# A nanobody against the helix and strand of a YgjP-like metallopeptidase

An arginine stands on a strand of this target, two places along from a glutamate, so that opposite charges lie side by side near a helix. The target is a YgjP-like metallopeptidase domain-containing protein from Desulfobacter, and the binder is a 126-residue nanobody (VHH).

Target sequence: MQGIRRFFPASPKGWEYDLVYKRIRHIYFRIYPDKKIVRISAPSQITPQTLERAIQAKSAWLMEKMNALGNVPLPSNPWPAMKDSCSCMVWGRQRPVVRGALNSRPGICLTTESEIIIRVPSDFDAKKEETLWNRWLRSLLTERIQILLEKWQPVMGVEPSEVRLKKMKTRWGSCNTIVRRIWINAVLVHLEPCLLEYVLVHELVHLLEPGHTKRFYQIMETYLPDWKIKESRLNQIALRQCLSN

Starting nanobody: QVQLVETGGGLVQPGGSLRLSCTASGDELPPFYENWVRQAPGKGLEWLSGILVIGGKTYYADSVKGRFTISRDNAKNTLYLQMNSLQPDDTAVYFCAKSFHYLAPGQGNVDAFDYWGQGTQVTVSS

Co-folded model of the target and the binder:
């Protein structure tokens, strides 16, 4: 039993493997995200070599699941309710938030000097400010996605039917290749713009190659040669959100 | 709740012009795509024109291209449809409709629009 542990796949920080032998016929993997444990249940009579091969064969799947299920949700509202001098991460940079004089309609803007200016009536409560804030963040994503689609659709020869935004707990995006609908995680507005580009291109490649095959990654390499760096960066962000909880 | 209100409909003689306006009441989510759709008596919905809110690129159905012009006043947050050379076939209820997600432009996918107005009647007759 002790020798087999050194063959366990690498795991994200805080995760542990728990090997149990039972009267079962098959090796069984169960993930407990709340405790950050992967339980491996193995037949009592299994040889160490057979167990090692099965664990190694599952290493990519286990890493994917530990990352996906162990992710801590990103903040739903990065704007504190009572802040005159607060800041917010937008497009990968921490930006000061400054209250401006209300000259016209309530609104939020990002200045050329990297400041966020919020202009609201004095009678806005925290809920109204949160609503305005979320609308503004959505508008930033919508604008960037439009620019990226205009860049990539003709280059790749693809046209999704829809691109929608939502907060997603365990993935950065998804593509339904049958109806050609892409979902983009709304929290990407907080990250570097090149990461949004990577996620969008990744989902657009699914319109050419539905599965994560060798051909999928050849297409990815063609359009985004540095895609592995972007993927690694996103995985690190997801892991840090999990560990900081 | 967002409510869209169309104005500017009415009775006009063939060859005449009308300008429709669409305004939103309440807290509107930032729209991606703003559109005009019509429904002639006894017929289904017909997409006419759309405008991307960012960048202002416009799209038209073949049936109205050259006669209708979609535009937007960002300061007033108002959508317009200028309709010229109106003919009796243009008699319909006209709706504005908006989407807060990307839709492939020029496809006229009315089922995917998120907000609809109640419509304004346009009647073209002598």
């Amino acid at each position: 039993m002790q020798g087999i542990r050194r063959f366990f796949p690498a795991s994200p920080k805080g995760w542990e493997y728990d090997l149990v032998y039972k009267r079962i016929r098959h090796i069984y993997f169960r993930i407990y995200p709340d405790k950050k444990i992967v339980r491996i249940s193995a037949p009592s009579q299994i040889t160490p070599q057979t167990l090692e091969r099965a664990i190694q064969a599952k290493s990519a799947w286990l890493m994917e699941k530990m990352n996906a299920l162990g992710n801590v949700p990103l903040p739903s509202n990065p704007w504190p309710a009572m802040k005159d001098s607060c800041s917010c991460m937008v497009w990968g940079r921490q930006r000061p938030v400054v209250r401006g004089a209300l000259n016209s309609r309530p609104g939020i803007c990002l200045t050329t000097e990297s400041e966020i200016i919020i202009r609201v009536p004095s009678d806005f409560d925290a809920k109204k400010e949160e609503t305005l804030w979320n609308r503004w963040l959505r508008s930033l994503l919508t604008e960037r996605i439009q620019i990226l689609l205009e860049k990539w659709q003709p280059v790749m020869g693809v046209e999704p039917s829809e691109v929608r935004l939502k907060k997603m707990k365990t993935r950065w995006g998804s593509c339904n290749t049958i109806v050609r609908r892409i979902w983009i995680n709304a929290v990407l507005v907080h990250l570097e713009p090149c990461l949004l580009e990577y996620v969008l291109v990744h989902e657009l490649v699914h319109l050419l190659e539905p599965g994560h095959t060798k051909r999928f990654y050849q297409i990815m390499e063609t359009y985004l040669p540095d895609w592995k760096i972007k993927e690694s960066r996103l995985n690190q962000i997801a892991l840090r959100q999990c560990l900081s909880n | 709740q967002v409510q869209l209100v169309e104005t500017g409909g009415g009775l006009v003689q063939p060859g005449g012009s009308l300008r429709l306006s669409c305004t939103a009441s309440g807290d509107e989510l930032p729209p991606f795509y703003e559109n005009w759709v019509r429904q002639a008596p006894g017929k289904g919905l017909e997409w006419l024109s759309g405008i991307l809110v960012i960048g202002g690129k416009t799209y038209y159905a073949d049936s109205v291209k050259g006669r209708f012009t979609i535009s937007r006043d960002n300061a007033k947050n108002t959508l317009y449809l200028q309709m010229n050379s109106l003919q009796p076939d243009d008699t319909a209820v006209y709706f504005c409709a908006k989407s807060f997600h990307y839709l492939a432009p020029g496809q006229g996918n009315v089922d995917a629009f998120d907000y609809w107005g109640q419509g304004t009647q346009v009647t073209v007759s002598s």

All structures here are computed, and every verdict on binding comes from a prediction about the interface, with nothing measured. Numbering runs sequentially along each chain and follows no antibody scheme. Each mutant is made from, and compared with, the best design so far, called the reference.

## CDR2 and position 54

I54R is predicted to stabilize the complex greatly. The starting nanobody has no reliable placement on the target, so the isoleucine has no contacts to compare. In the mutant, binder R54 lies against Q146 and I147 of the target helix and forms a salt bridge with target E150. Arginine plausibly suits this spot because its long aliphatic stem can rest on the helix while its charged tip reaches the carboxylate. This mutant becomes the reference.

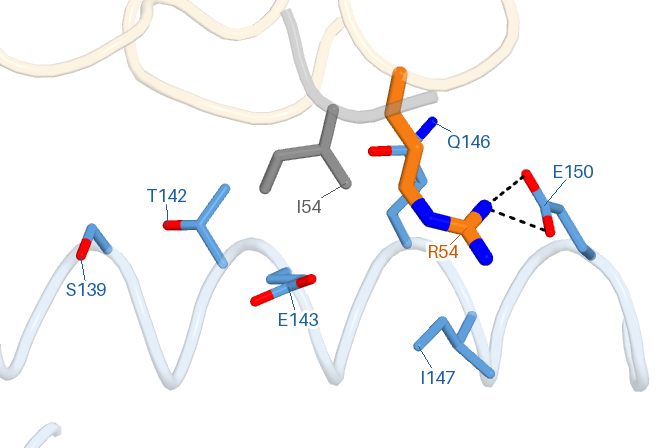
I54R, with the old side chain in gray, the new one in orange, and target residues including Q146, I147 and E150 in blue. The close-ups each come from a single predicted structure, whose polar contacts are dashed; the description keeps to bonds found in a majority of the models.

Reversing the charge with R54E is predicted to be deleterious. The contacts with target Q146, I147 and E150 disappear, and the nanobody docks differently, with its E54 packing against target R240 in a salt bridge. Repulsion from E150 probably disfavors the earlier arrangement, and the new ion pair does not appear to compensate. R54 stays.

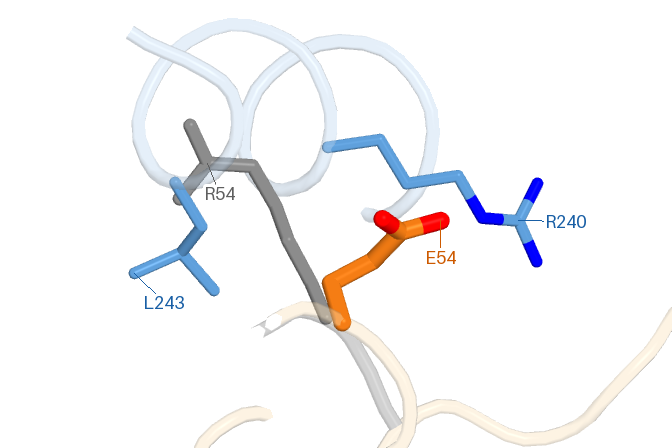
R54E near target R240 and L243, with the old binder superimposed on the new pose.

## CDR3 at the strand, CDR1 at the helix

For L103V, in CDR3, the prediction is a more stable complex. The leucine packs against target E162, whereas the shorter valine only grazes S161 and E162, so the contacts do not explain the gain. One possibility is that a β-branched residue favors an extended backbone beside the target strand. V103 is carried forward.

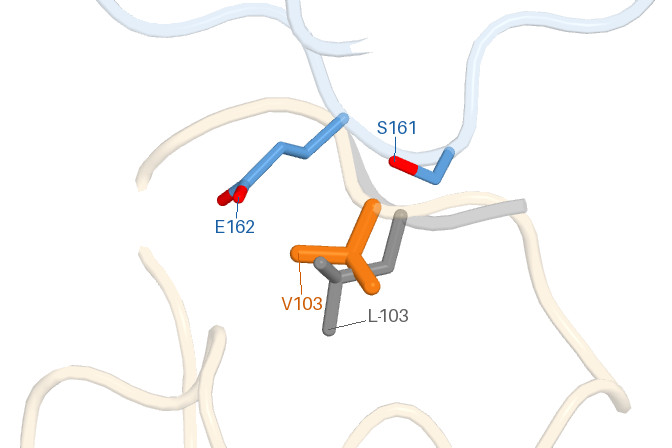
L103V beside target S161 and E162.

The triple mutant L29E/F32L/F100T is predicted to be beneficial. In CDR1, L29 lies against target L132, R135 and W136, while E29 keeps only R135, placing an acid near a basic side chain. L32 touches the same target residues as the phenylalanine, T142 and Q146. In CDR3, F100 has a backbone hydrogen bond with target T142, which T100 hardly contacts.

Large hydrophobic side chains thus seem unnecessary at these positions, although no single mutation can be credited. All three enter the reference.

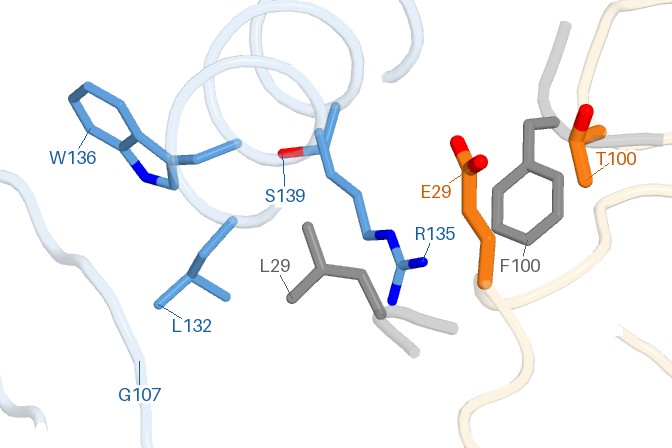
L29E and F100T, with target residues including L132, R135 and W136.

N109L, further along CDR3, is predicted to destabilize the complex severely. The asparagine only brushes target S161 and E162, yet with leucine the nanobody can no longer be placed with confidence. Such slight contact cannot account for so large an effect. The asparagine may instead help shape the loop, and the reference keeps it.

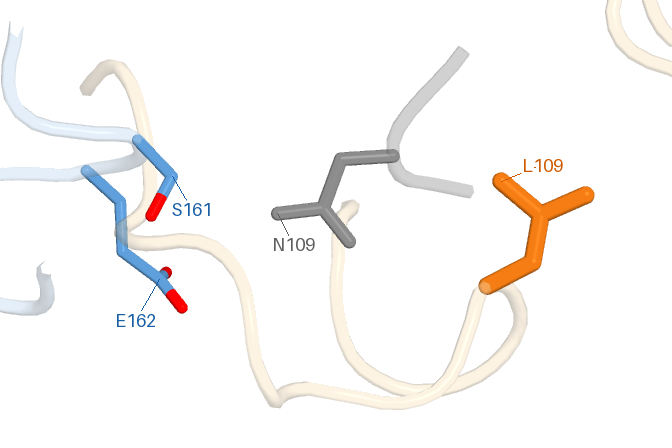
N109L overlaid on the earlier design's pose, near target S161 and E162.

Combining D27F/H101Y/A104P is predicted to be strongly deleterious. In the reference, binder D27 forms a salt bridge with target R135. Binder H101 hydrogen-bonds to E162 and R164, the oppositely charged pair on the target strand, and packs against V163 and R164. Binder A104 rests on target E159 and S161 and pairs its backbone with that of S161.

The mutant has no dependable pose, so any explanation is an inference. Phenylalanine removes a charge, tyrosine may be too long for the histidine's place, and proline restricts the backbone and lacks an amide hydrogen. Any of these could be responsible, and none is kept.

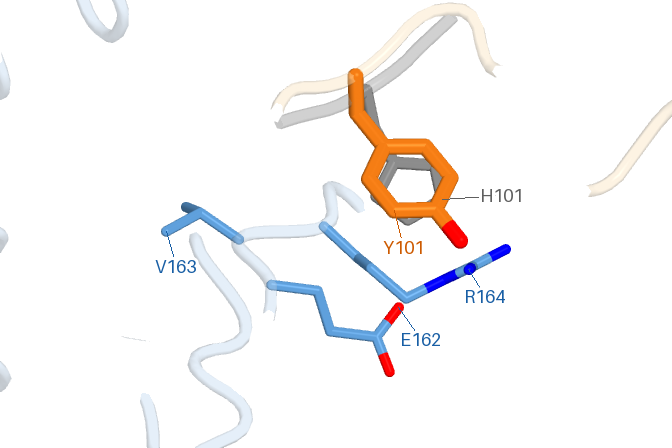
H101Y with target E162, V163 and R164, the mutant superimposed on the earlier design's pose.

## Around target Q146 and R135

Shortening the CDR1 side chain with L32V is predicted to stabilize the complex. Leucine touches both T142 and Q146 on the target helix, while valine touches only Q146. Losing a contact does not explain the benefit, but a compact nonpolar group may let the loop sit more comfortably against the helix. V32 joins the reference.

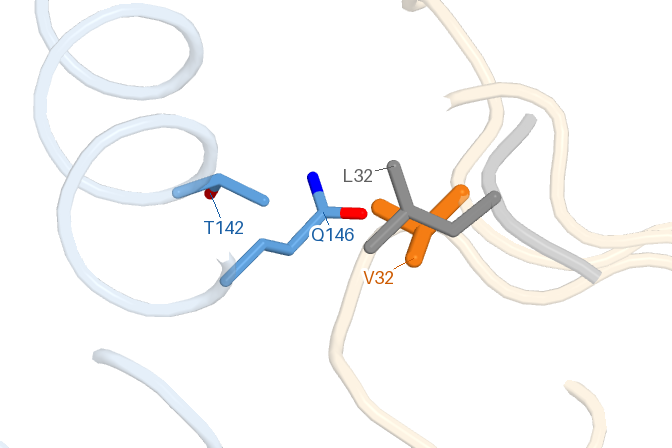
L32V next to target T142 and Q146.

R54Q comes out as deleterious in the prediction. Glutamine packs against target E143 and Q146 and has a backbone hydrogen bond with Q146, but it gives up the I147 contact and the E150 salt bridge. Binder V32 also loses touch with Q146. A neutral polar side chain apparently cannot replace the reach and charge of arginine, so the reference stands.

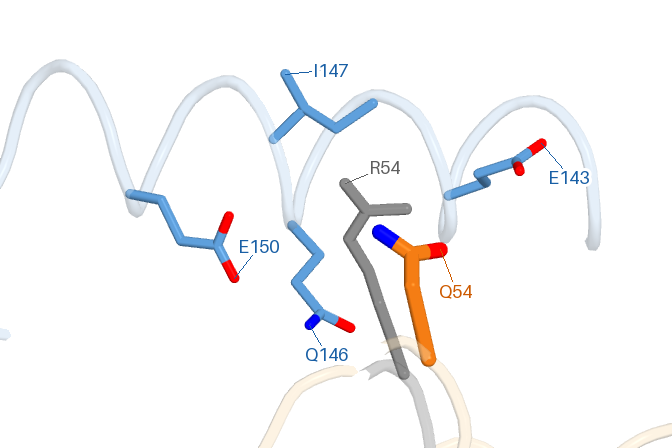
R54Q among target E143, Q146, I147 and E150.

The conservative mutation D27E is predicted to be neutral. In the current reference, binder D27 meets target R135 through a backbone hydrogen bond, and the longer glutamate forms a salt bridge with it instead. Either acid seems adequate, perhaps because an ion pair must repay the cost of shedding water before it adds anything. D27 is retained.

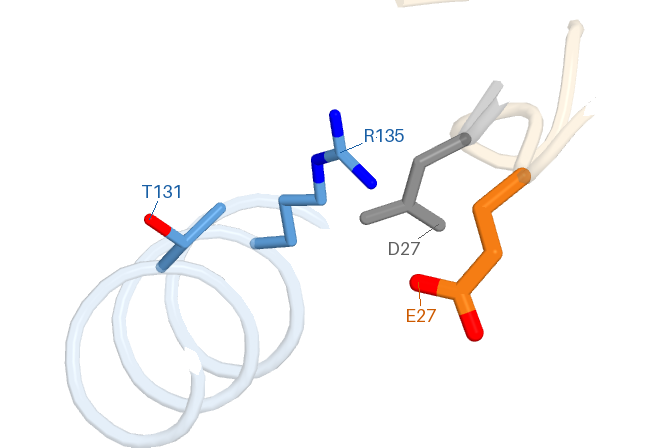
D27E with target T131 and R135.

## Between the helix and the strand

Enlarging the CDR3 aromatic with Y102W leaves the predicted stability about the same. The tyrosine packs against target L149, P160, E162 and V163, hydrogen-bonds to Q153, and pairs its backbone with that of V163. Tryptophan preserves that packing and the backbone bond, touches Q153 without the hydrogen bond, and reaches Q146.

Elsewhere, binder V32 shifts from target Q146 to T142, and binder A104 and Q107 lose their contacts with target E159. These gains and losses may cancel. The reference keeps Y102.

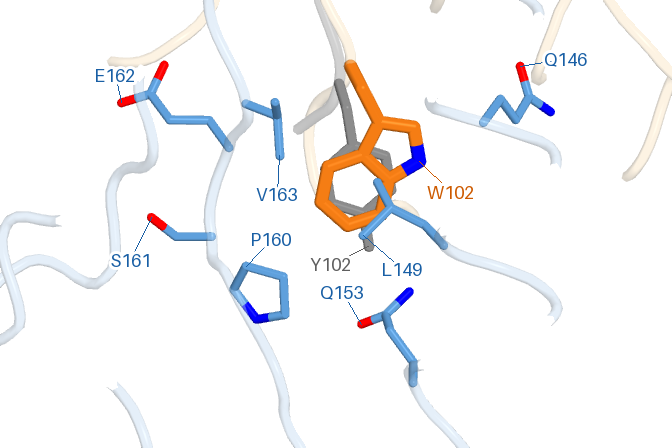
Y102W amid target residues including Q146, L149, Q153, P160 and V163.

Y102F, which removes the hydroxyl, is also predicted to be neutral. Phenylalanine loses the hydrogen bond to target Q153 but keeps the tyrosine's packing and its backbone bond with V163. Taken together, the three aromatics suggest that ring packing and backbone pairing matter more here than the hydroxyl. The reference is unchanged.

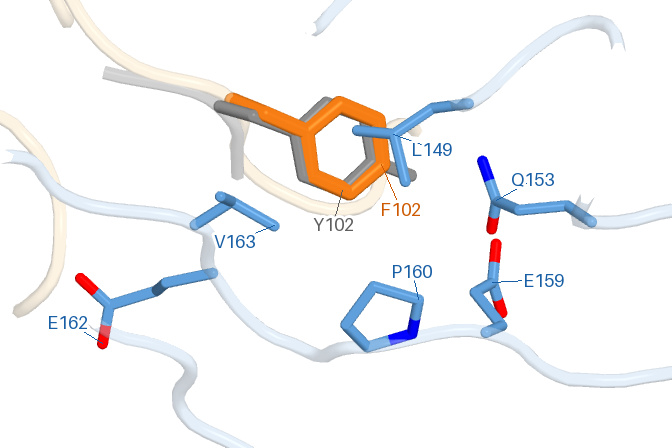
Y102F with target L149, Q153, E159, P160, E162 and V163.

## CDR1 and CDR2 along the helix face

V32N is predicted to destabilize the complex. Asparagine replaces the valine's packing on target Q146 with a hydrogen bond to the same residue. Over at the strand, binder H101 loses its hydrogen bond to target R164, and binder A112 comes away from target E162. The polar contact may shift the nanobody at the expense of CDR3, which shows why a new hydrogen bond has to be judged across the whole interface. V32 remains.

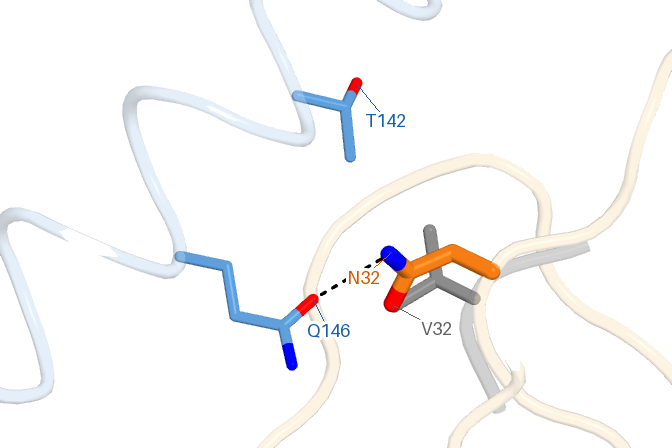
V32N beside target T142 and Q146.

A deleterious effect is predicted for R54N. Where arginine spans target Q146, I147 and E150, the short asparagine finds no lasting partner. Binder V32 also loses its packing on Q146, and binder H101 its hydrogen bond to target R164. This suggests that R54 helps hold the other loops in place, and the mutation is dropped.

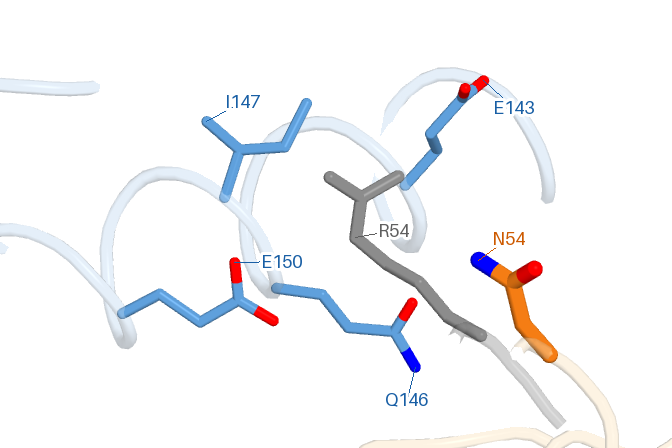
R54N with target E143, Q146, I147 and E150.

Restoring the starting residue with R54I is predicted to destabilize the complex. Isoleucine packs against target E143 and has a backbone hydrogen bond with Q146, but lacks the arginine's contacts with I147 and E150. Binder V32 moves from target Q146 to T142, and binder A112 leaves target E162. Like glutamate, glutamine and asparagine, isoleucine offers E150 no positive charge, which is the simplest explanation covering all four. R54 is kept.

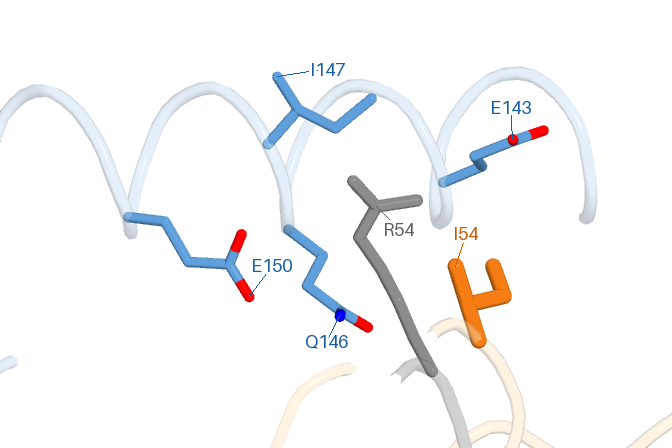
R54I near target E143, Q146, I147 and E150.

## What this target wants from a binder

The best design overall is the reference reached with L32V. Relative to the start it carries L29E/F32V/I54R/F100T/L103V, and it is predicted to form a far more stable complex, with a confidently modelled interface.

Final nanobody: QVQLVETGGGLVQPGGSLRLSCTASGDEEPPVYENWVRQAPGKGLEWLSGILVRGGKTYYADSVKGRFTISRDNAKNTLYLQMNSLQPDDTAVYFCAKSTHYVAPGQGNVDAFDYWGQGTQVTVSS

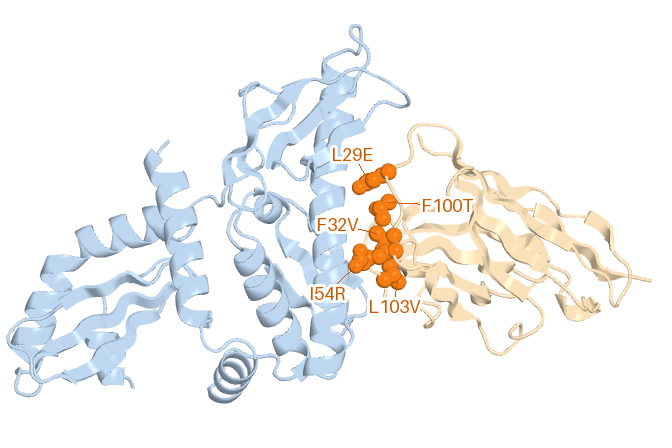
The whole final complex, with the target in pale blue, the binder in pale orange, and side chains that differ from the start as orange spheres.

On the helix, the predictions favor arginine at binder position 54, lying across target Q146 and I147 and pairing with E150. At binder position 32 they favor a small nonpolar side chain against Q146, with valine ahead of leucine and asparagine. The CDR1 acids meet the target's arginines: aspartate or glutamate serves at position 27 near R135, and E29 forms a salt bridge with R138 in the final model, though its separate contribution is untested.

Along the strand and the loop leading into it, the favored design pairs the backbones of binder Y102 and A104 with target V163 and S161. Tyrosine, phenylalanine and tryptophan do about equally well at 102, and valine is preferred to leucine at 103. Binder H101 bridges target E162 and R164. Binder Q107, A112 and D114 contact target E159, E162 and R164 respectively, but no mutant probes them.

The predictions argue against acidic or shorter neutral residues at binder position 54, asparagine at 32, leucine at 109, and the combination D27F/H101Y/A104P. They favor a binder that holds the E150 salt bridge while keeping CDR3 paired along the target strand.